Target: chemotaxis protein CheD from *Pseudomonas*, possibly one domain of it: MRLHTLLGSCVALVFWDPKRLLGGMCHFMLPQRRRRPGAVLDGRYAVEALELMFADMYRAGVSPEQFRVGMFGGGHMFPEAQSGHQAHVGLQNLSAAQRLIQLNGLRCDVRHVGGWGYRNLVFEVGSGRLQLDHMDSLQSPGQ

Binder: a starting minibinder of 78 residues: DLLALVRAIEERLGEPLPGISVEKEDKETPKFNGPQGILRFAEEKGKKASEITPEDLDEYIELYRKNPINVVLLRYPQ

Structure prediction before any mutation:
């Protein structure tokens, strides 16, 4: 039982409860949006992804504080034509993730964030084992 | 080449490659919406990565990338 994701500027939060053998993942692409009243929650936004995840945790009878949390991704994917402008999406997603961790009192002990390139992440729900391949170059290392 | 295909998909989507692929041991479910989903899709069509056409990318996106899984919680069987 594995959860797979590919992260460029997106951020994944991994959740594991070894006592109950519960494991989960959020994969969000943007920090938040302005929502219409009654809008269906959309897990592409960090705030809404955590709302959805917490609802699932409560349905499973476990509070969010009982999970171990890992944070991954938030990389820089494209050369920017103009440096010094607004923070890139990866940084915005990492900032949102960090804020949400703090606001909700979550235990985040594992981080592999920022930098350049894609991350290929695999999480095994039963064991809690993480496999991470950080492809931080578009070309193989020289030779 | 996975990264080249991923970039082509992201260009067509207008956004980063979304979603989580769920692999369960009790099912032989293809992982088409995960990080290597386009390569798995190509394999099911009997194609190498270099043989993926623009039409194949459009089909892959229509079937597997319009409704990504962004949040999942699972219990491992005891």
């Amino acid at each position: 039982m594995r959860l797979h994701t590919l992260l460029g500027s997106c951020v994944a939060l991994v959740f594991w409860d070894p006592k109950r053998l519960l494991g989960g993942m959020c994969h969000f692409m943007l920090p938040q949006r302005r929502r219409r009243p009654g809008a269906v929650l959309d897990g592409r936004y960090a705030v809404e992804a955590l709302e959805l995840m917490f609802a699932d945790m409560y349905r499973a009878g476990v509070s969010p504080e009982q999970f171990r949390v890992g944070m991954f991704g938030g990389g820089h994917m494209f050369p920017e034509a103009q440096s010094g402008h607004q923070a890139h999406v990866g940084l915005q997603n990492l900032s949102a993730a960090q804020r949400l961790i703090q606001l909700n009192g979550l235990r985040c002990d594992v981080r592999h964030v920022g930098g350049w390139g894609y991350r290929n992440l695999v999480f095994e729900v039963g064991s809690g084992r993480l496999q991470l391949d950080h492809m931080d170059s578009l070309q193989s290392p020289g030779q | 080449d996975l990264l080249a295909l991923v970039r082509a998909i992201e260009e067509r989507l207008g956004e980063p490659l979304p979603g989580i692929s769920v692999e369960k041991e009790d099912k032989e479910t293809p992982k088409f919406n995960g990080p290597q989903g386009i390569l798995r899709f190509a394999e099911e069509k009997g194609k190498k990565a270099s043989e993926i056409t623009p039409e194949d990318l459009d089909e892959y996106i229509e079937l597997y990338r319009k409704n990504p899984i962004n949040v999942v919680l699972l219990r491992y069987p005891q």

Everything below is computed, not measured: the structures are models, and each gain or loss reflects how favorably a structure prediction model rates that variant's interface.

### Round 1: Pro16→Ile

Pro16 sits in the binder's loop after helix 1, against the target's Cys10 and Met29. This change swaps its rigid ring for a flexible, branched greasy chain.

The change is expected to hurt, so Pro16 stays. Ile16 makes only slight contact with Met29, and the binder's Leu73 and Leu74 lose contacts with the target's Gly23 and Met1. Tyr76 picks up new contacts, including a hydrogen bond to the target's Trp16, but they don't make up for it. Losing proline's rigidity may loosen the loop.

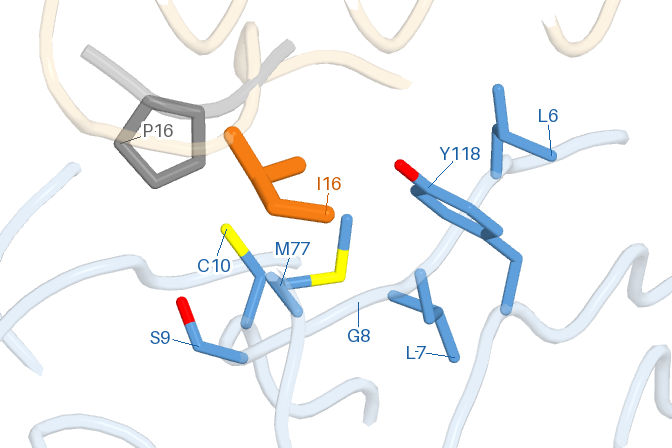
Close-up of Pro16→Ile, with the old side chain in gray, the new one in orange and target residues including Cys10, Met77 and Tyr118 in blue. Each close-up shows one of several predicted models, with close polar atoms joined by dashes; the text follows the consensus of the predictions, so the two can differ.

### Round 2: Glu23→Tyr

Glu23 lies on the binder's first strand. It pairs backbone to backbone with the target's Arg2, forms a salt bridge with that arginine, and hydrogen-bonds to His4. Tyrosine brings an aromatic ring but no negative charge.

The model marks this one down too, and the parent sequence is unchanged. Tyr23 keeps the backbone pairing and rests on His4, but the salt bridge is gone. The likely reason is that Arg2 loses its partner of opposite charge.

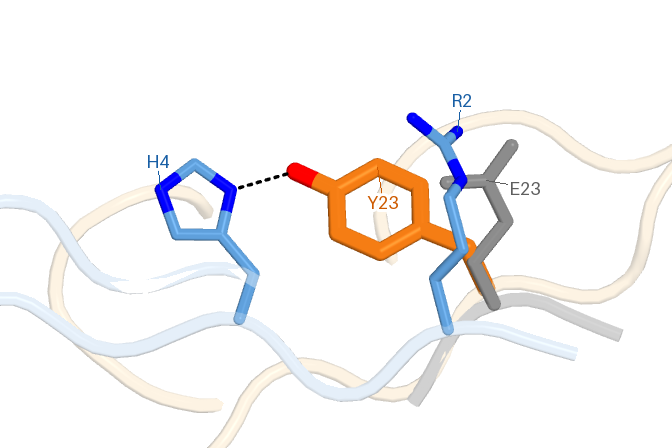
Close-up of Glu23→Tyr, with the target's Arg2 and His4.

### Round 3: Pro18→Ser

Pro18 is in the same loop as Pro16 and leans on the target's Met29. Serine is smaller, polar and more flexible.

This change is expected to help, and by a large margin, so Ser18 joins the parent sequence. The new residue sits against His27 instead of Met29, and the binder's Leu3 gains contact with Met135. A small polar side chain may simply suit the space beside a histidine better than proline does.

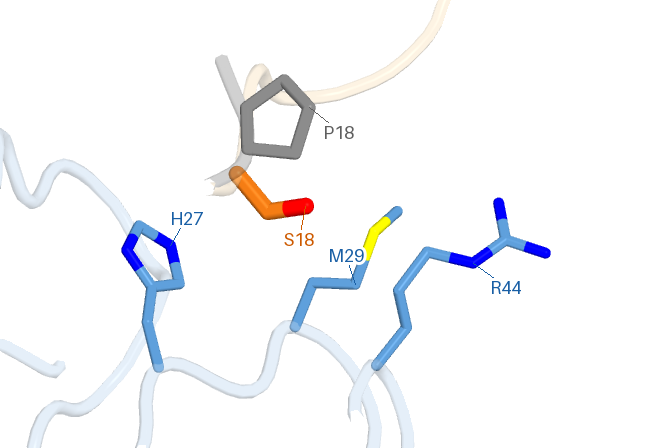
Close-up of Pro18→Ser, with the target's His27, Met29 and Arg44.

### Round 4: Leu2→Thr, Pro35→Lys, Leu74→Phe and Arg75→Trp

Four changes arrive together. In helix 1, Leu2 touches the target's Leu6. In helix 2, Pro35 covers His4, Thr5 and Leu6. On the second strand, Leu74 contacts Met1 and Val125 and pairs through its backbone with Gly23, while the side chain of Arg75 hydrogen-bonds to the backbone of Arg20 and Ala60 and lies on Leu22.

The set is expected to hurt badly, and none of it is kept. The model can no longer place these residues reliably on the target. Tryptophan can't replace arginine's charge, and lysine puts a charge where proline met Leu6, but the round can't say which change does the damage.

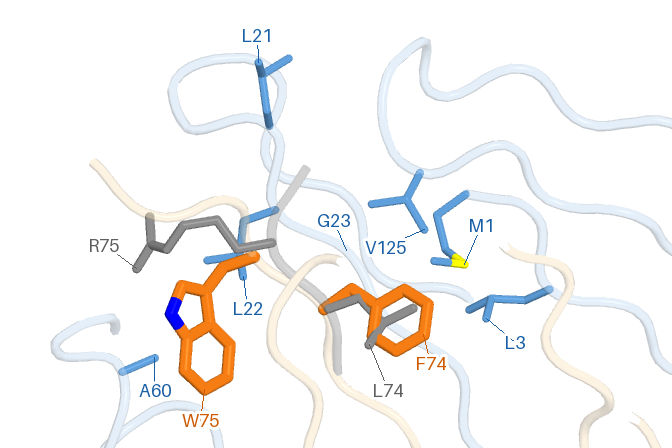
Close-up of Leu74→Phe and Arg75→Trp, with target residues including Met1, Leu22, Gly23 and Val125.

### Round 5: Glu10→Ile

Glu10, in helix 1, hydrogen-bonds to the target's Tyr118 and rests against its ring. Isoleucine can do only the second of these.

A large loss is predicted, and Glu10 stays. Ile10 does find greasy company in Met77, Phe78 and Tyr118, but contacts move elsewhere: the binder's Leu3 leaves Tyr118, and Glu15 loses both Met29 and its salt bridge with Arg44. Without a polar group to offer Tyr118, the helix may settle in a different, poorer position.

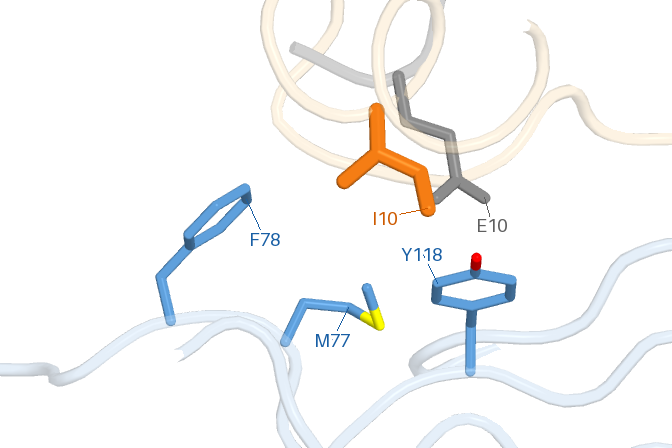
Close-up of Glu10→Ile, the old binder laid onto the new pose, with the target's Met77, Phe78 and Tyr118.

### Round 6: Leu17→Phe

Leu17 lies in the loop between Pro16 and Ser18, only grazing the target's Cys10 and His27. Phenylalanine is larger and aromatic.

Here the change is expected to help, and Phe17 enters the parent sequence. Its own contacts remain slight, now extending to Leu6, while the binder's Ser21 gains contact with His4. The larger ring may offer a little more greasy surface, though contacts this thin explain the gain only weakly.

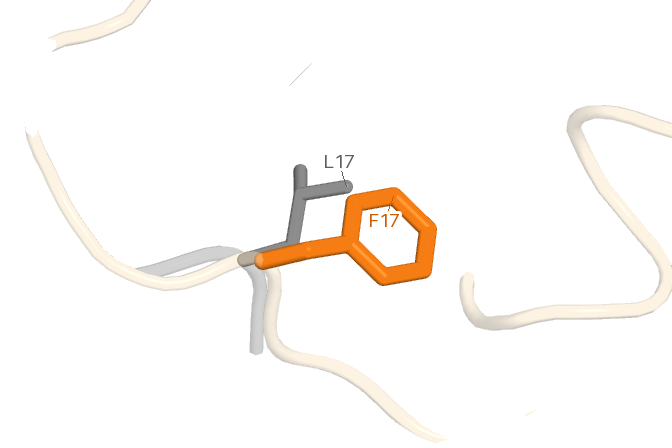
Close-up of Leu17→Phe, where no target residue is close enough to be drawn.

### Round 7: Ile38→Leu

Ile38 is in helix 2 and has no steady contact with the target. Leucine has the same size and greasiness, with its branch one carbon further out.

Even so, the change is expected to hurt, and Ile38 stays. Leu38 doesn't touch the target either; the one visible difference is that Ser21 loses its contact with His4. Any effect is probably indirect, through the binder's own packing.

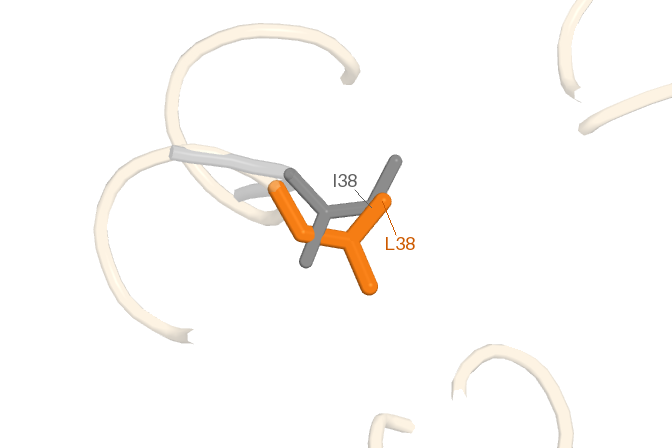
Close-up of Ile38→Leu, where no target residue is close enough to be drawn.

### Round 8: Leu3→Val, Lys24→Ser, Glu28→Ser and Gln36→Leu

Leu3, in helix 1, contacts the target's Leu6, Tyr118 and Met135. Lys24 grazes Met1 from a loop, and Glu28, also in a loop, touches nothing steadily. Gln36, in helix 2, hydrogen-bonds to His4 and lies against it.

Together these changes are expected to help, and all four are carried forward. Val3 gives up Leu6 but keeps Tyr118 and Met135. Leu36 stays against His4 without the hydrogen bond, and the two serines contact the target no more than their predecessors did. The contacts don't account for the gain, and no single change can claim it.

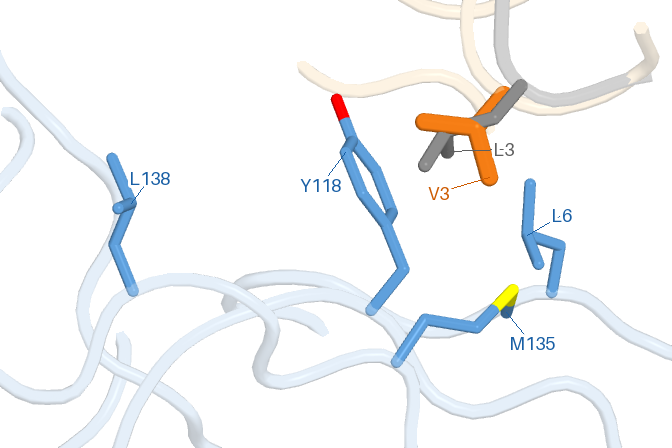
Close-up of Leu3→Val, with the target's Leu6, Tyr118, Met135 and Leu138.

### Round 9: Leu36→Phe

The newly adopted Leu36 rests on the target's His4. Phenylalanine would put an aromatic ring there.

The prediction is a large loss, so leucine remains. Phe36 still meets His4, but over in helix 1 the binder's Val6 and Glu10 lose contact with Tyr118. The bulkier ring may be crowding its surroundings.

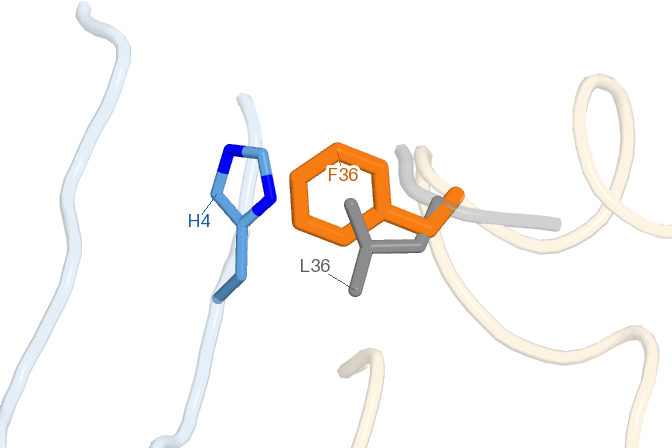
Close-up of Leu36→Phe, with the target's His4.

### Round 10: Ser18→Ile, Glu23→Asp, Pro35→Ser and Asn70→Ser

Ser18 sits on the target's His27. Glu23 pairs with Arg2 and reaches His4, and Pro35 covers His4, Thr5 and Leu6. Asn70, in the loop before the second strand, bonds to His27's backbone through both its own backbone and its side chain, and lies against Gly43 and Arg44.

The combination is expected to hurt badly and is dropped. Ile18 gains Met29 and Arg44, but Ser35 only grazes Pro35's old partners, Asp23 keeps just the backbone pairing, and Ser70 loses its side-chain hydrogen bond and Arg44. Shorter side chains reaching less of the target may be part of the cause, but the shares can't be separated.

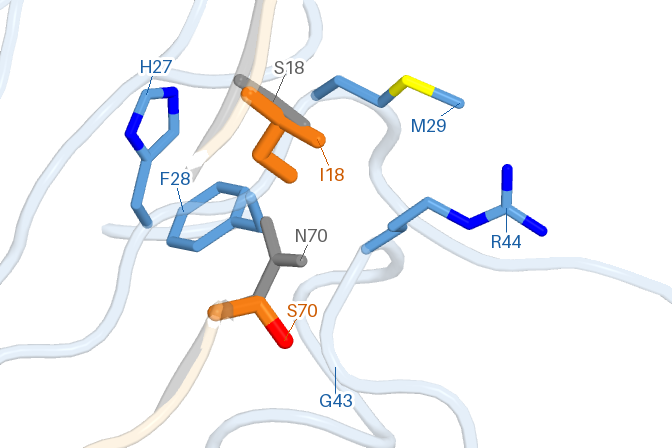
Close-up of Asn70→Ser and Ser18→Ile, with target residues including His27, Met29, Gly43 and Arg44.

### Round 11: Ile38→Leu

The swap from round 7 returns, now on a parent sequence that carries the changes from round 8. Ile38 still has no steady contact with the target.

This time the expected harm is large, and Ile38 stays again. Leu38 makes no contact of its own, while Glu10 loses its packing on Tyr118 and Tyr76 its contact with Val125. Direct contacts can't explain the result; a disturbed fit inside the binder is one possibility.

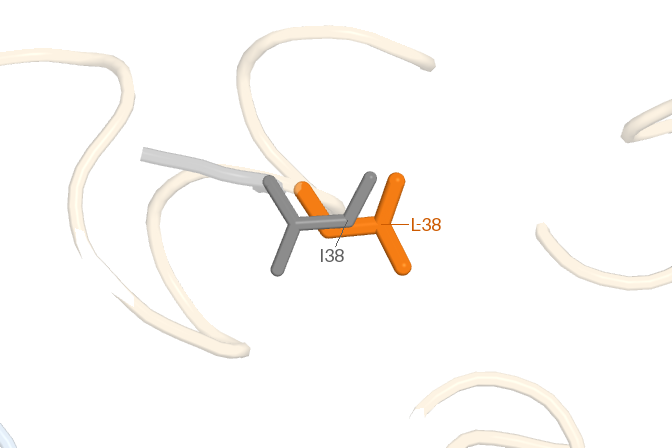
Close-up of Ile38→Leu, the old binder laid onto the new pose, where no target residue is close enough to be drawn.

### Round 12: Glu23→Asp

Glu23 changes alone here. It has its salt bridge and backbone pairing with the target's Arg2, plus a hydrogen bond to His4. Aspartate keeps the negative charge on a shorter arm.

The change is expected to make little difference, and glutamate is kept. Asp23 still pairs with Arg2 and lies against it, though the modelled salt bridge and the contact with His4 disappear. Keeping a negative charge near Arg2 may be enough to hold the prediction level.

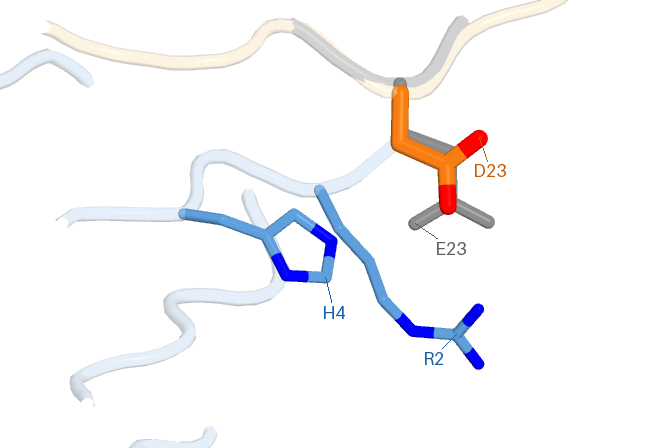
Close-up of Glu23→Asp, with the target's Arg2 and His4.

### Round 13: Glu15→Asp

Glu15, in the loop after helix 1, lies along the target's Met29. Aspartate again keeps the charge and loses one carbon of length.

At this position the shorter acid is expected to hurt badly, and Glu15 stays. The model finds no dependable placement for Asp15. Since the charge is the same, the lost reach is the likelier problem.

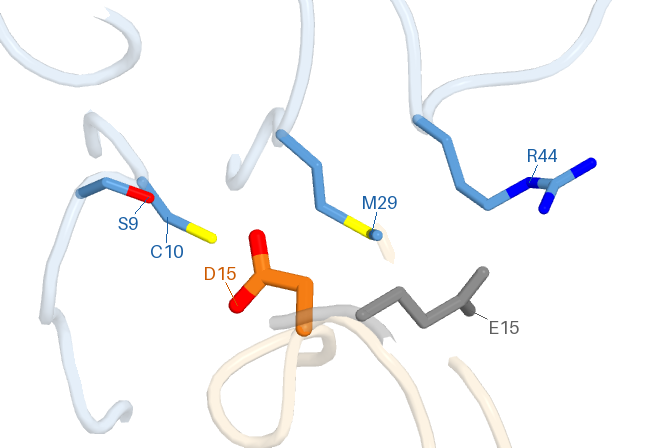
Close-up of Glu15→Asp, with the target's Ser9, Cys10, Met29 and Arg44.

### Round 14: Tyr76→Leu

Tyr76, near the binder's C-terminal end, touches the target's Met1, Leu21, Val125 and Gly126, and pairs backbone to backbone with Leu21. Leucine is greasy but has no ring.

The prediction barely moves, and tyrosine stays. Leu76 keeps Met1, Val125 and the backbone pairing. Nearby, Ser24 gains Met1 and Leu74 gains the target's Leu3, while Arg75 loses its hydrogen bond to Arg20's backbone. A greasy side chain seems to be enough here.

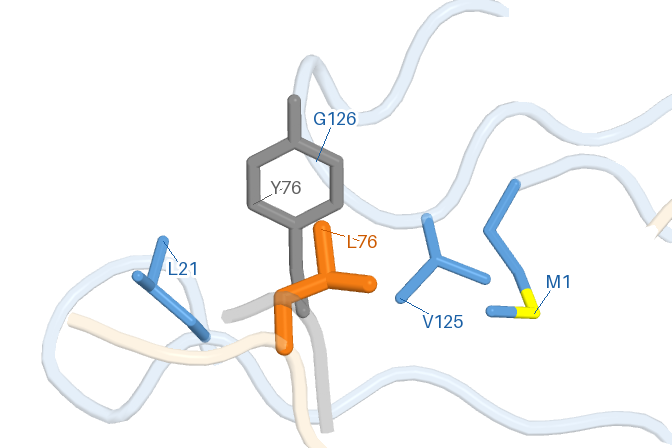
Close-up of Tyr76→Leu, with the target's Met1, Leu21, Val125 and Gly126.

### Round 15: Tyr76→Phe

The same tyrosine now loses only its hydroxyl group, keeping the ring that sits among Met1, Leu21, Val125 and Gly126.

Again no real change is expected, and Tyr76 remains. Phe76 trades Met1 for the target's Trp16 and Leu22, and holds on to its backbone pairing with Leu21. The hydroxyl appears to matter little in this greasy setting.

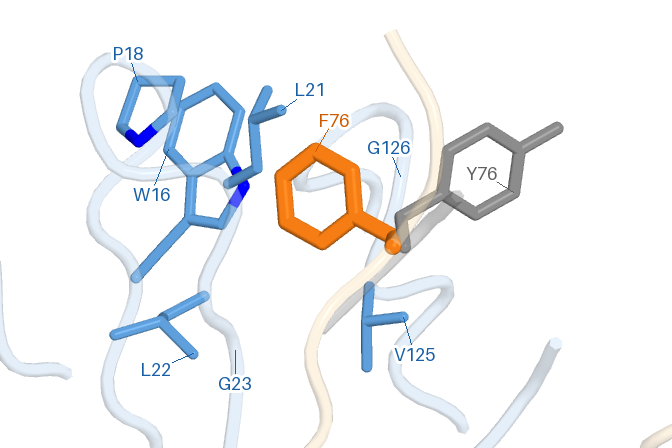
Close-up of Tyr76→Phe, with target residues including Trp16, Leu21, Leu22 and Val125.

### Round 16: Arg7→Val, Phe17→Tyr, Glu23→Gln and Val71→Tyr

Arg7, in helix 1, lies against the target's Tyr118. Phe17 grazes Leu6, Cys10 and His27. Glu23 holds its salt bridge with Arg2, and Val71, on the second strand, nestles among Cys26, Ala49, Leu52 and Met53.

The group is expected to hurt, and the parent sequence stands. Val7 keeps Tyr118, Tyr17 loses its slight touch on Cys10, and Tyr71 loses Ala49. Gln23 keeps its hydrogen bond to His4 but has no charge to offer Arg2, which may contribute, though the round can't isolate it.

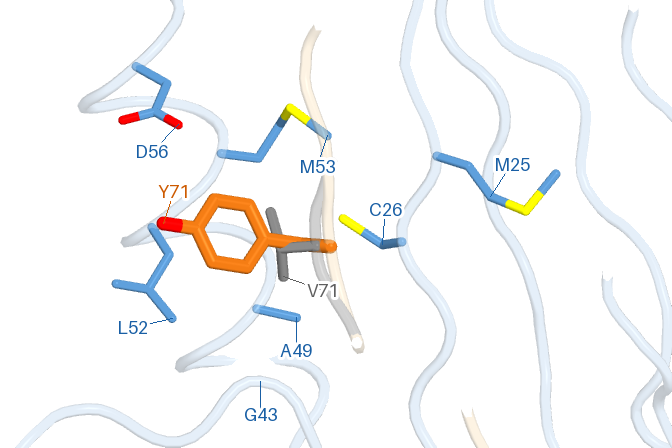
Close-up of Val71→Tyr, with target residues including Cys26, Ala49, Leu52 and Met53.

### Round 17: Val3→Leu, Val6→Phe, Gly19→Asn and Asn70→Trp

Two changes enlarge greasy residues in helix 1: Val3 on the target's Tyr118 and Met135, and Val6 on Leu6 and Tyr118. Gly19, in the loop, hydrogen-bonds through its backbone to Thr5 and His27. Asn70 bonds to His27's backbone and lies against Gly43 and Arg44.

A large loss is predicted, and nothing is kept. None of the four new residues gets a trustworthy position. All are bulkier than what they replace, so crowding is plausible, but blame can't be assigned to any one.

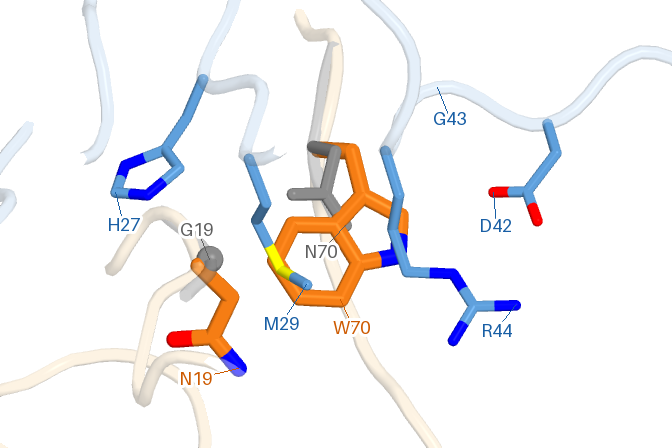
Close-up of Asn70→Trp and Gly19→Asn, with target residues including His27, Gly43 and Arg44.

### Round 18: Ser21→Asn

Ser21, on the first strand, pairs backbone to backbone with the target's His4. Asparagine is also polar, but larger.

The change is expected to hurt badly, so serine stays. Yet Asn21 keeps the same backbone pairing, and the contacts offer no explanation. The extra bulk is only a guess.

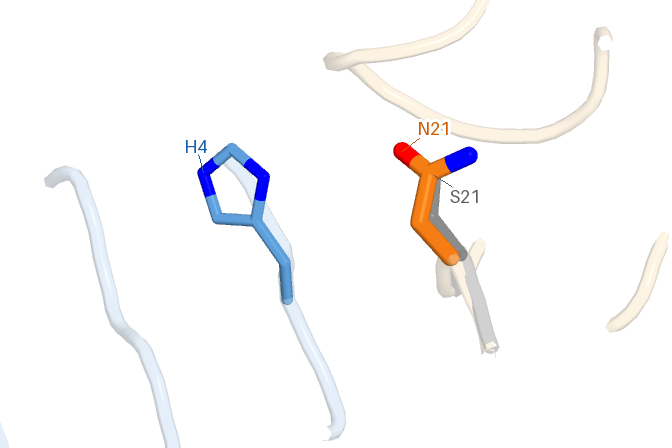
Close-up of Ser21→Asn, with the target's His4.

### Round 19: Glu23→Lys

Glu23 still forms its salt bridge with the target's Arg2 and its hydrogen bond to His4. Lysine reverses the charge.

It is expected to hurt, and glutamate stays. Lys23 retains only the backbone pairing with Arg2. Two positive side chains would tend to repel each other, a simple reason for the loss.

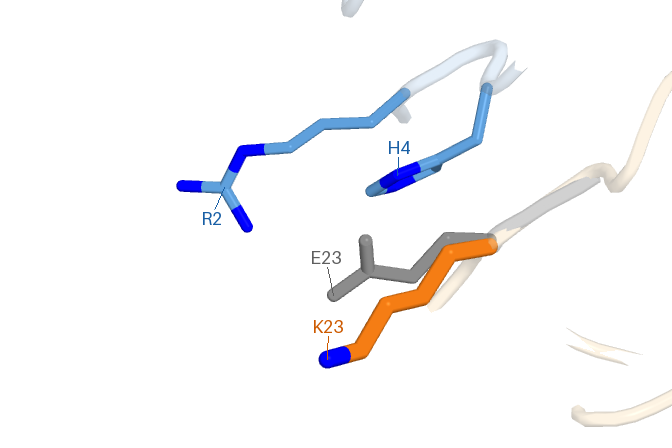
Close-up of Glu23→Lys, with the target's Arg2 and His4.

### Where the design ends up

The best design overall is the parent sequence set in round 8, carrying Val3, Phe17, Ser18, Ser24, Ser28 and Leu36. It is predicted to be far better than the starting binder: DLVALVRAIEERLGEPFSGISVESEDKSTPKFNGPLGILRFAEEKGKKASEITPEDLDEYIELYRKNPINVVLLRYPQ

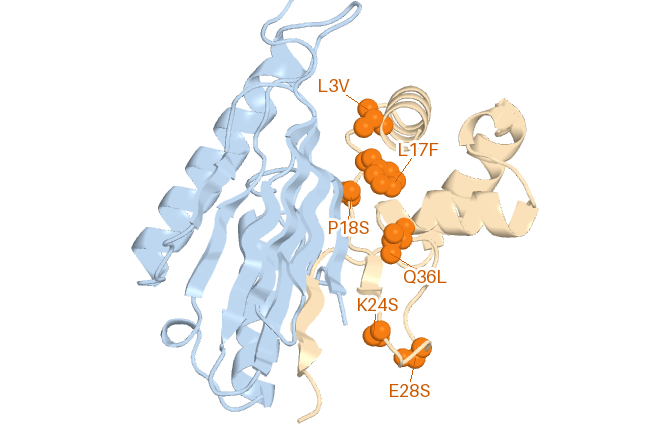
The whole final complex, with the target in pale blue, the binder in pale orange and the side chains that differ from the start as orange spheres.

### What this target wants from a binder

The predictions favor a binder that lays two strands along the target's exposed strand edges. The first pairs with Arg2 and His4, the second with Leu21, Gly23 and Met25. Position 23 should be acidic: aspartate holds level with glutamate, while tyrosine and lysine are each expected to hurt. Position 21 favors serine over asparagine, for reasons the contacts don't show.

On the second strand, Val71 and Leu73 fill a greasy patch around Leu52, Met53 and Met57. Position 76 tolerates tyrosine, phenylalanine or leucine, so greasy character seems to count more than the hydroxyl.

Around Tyr118, helix 1 does best with small greasy residues at 3 and 6 and a glutamate at 10. Only the glutamate was tested alone. In the loop, the predictions favor Pro16, a full-length Glu15 and a small polar Ser18 near His27. Gly19 and Asn70 also make hydrogen bonds there, but they changed only in groups, so their importance is less certain.

In helix 2, leucine suits position 36 better than phenylalanine, and Ile38 is best left alone although it has no steady contact with the target. The changes to avoid are losing the negative charge facing Arg2, shortening Glu15, and making Glu10 greasy.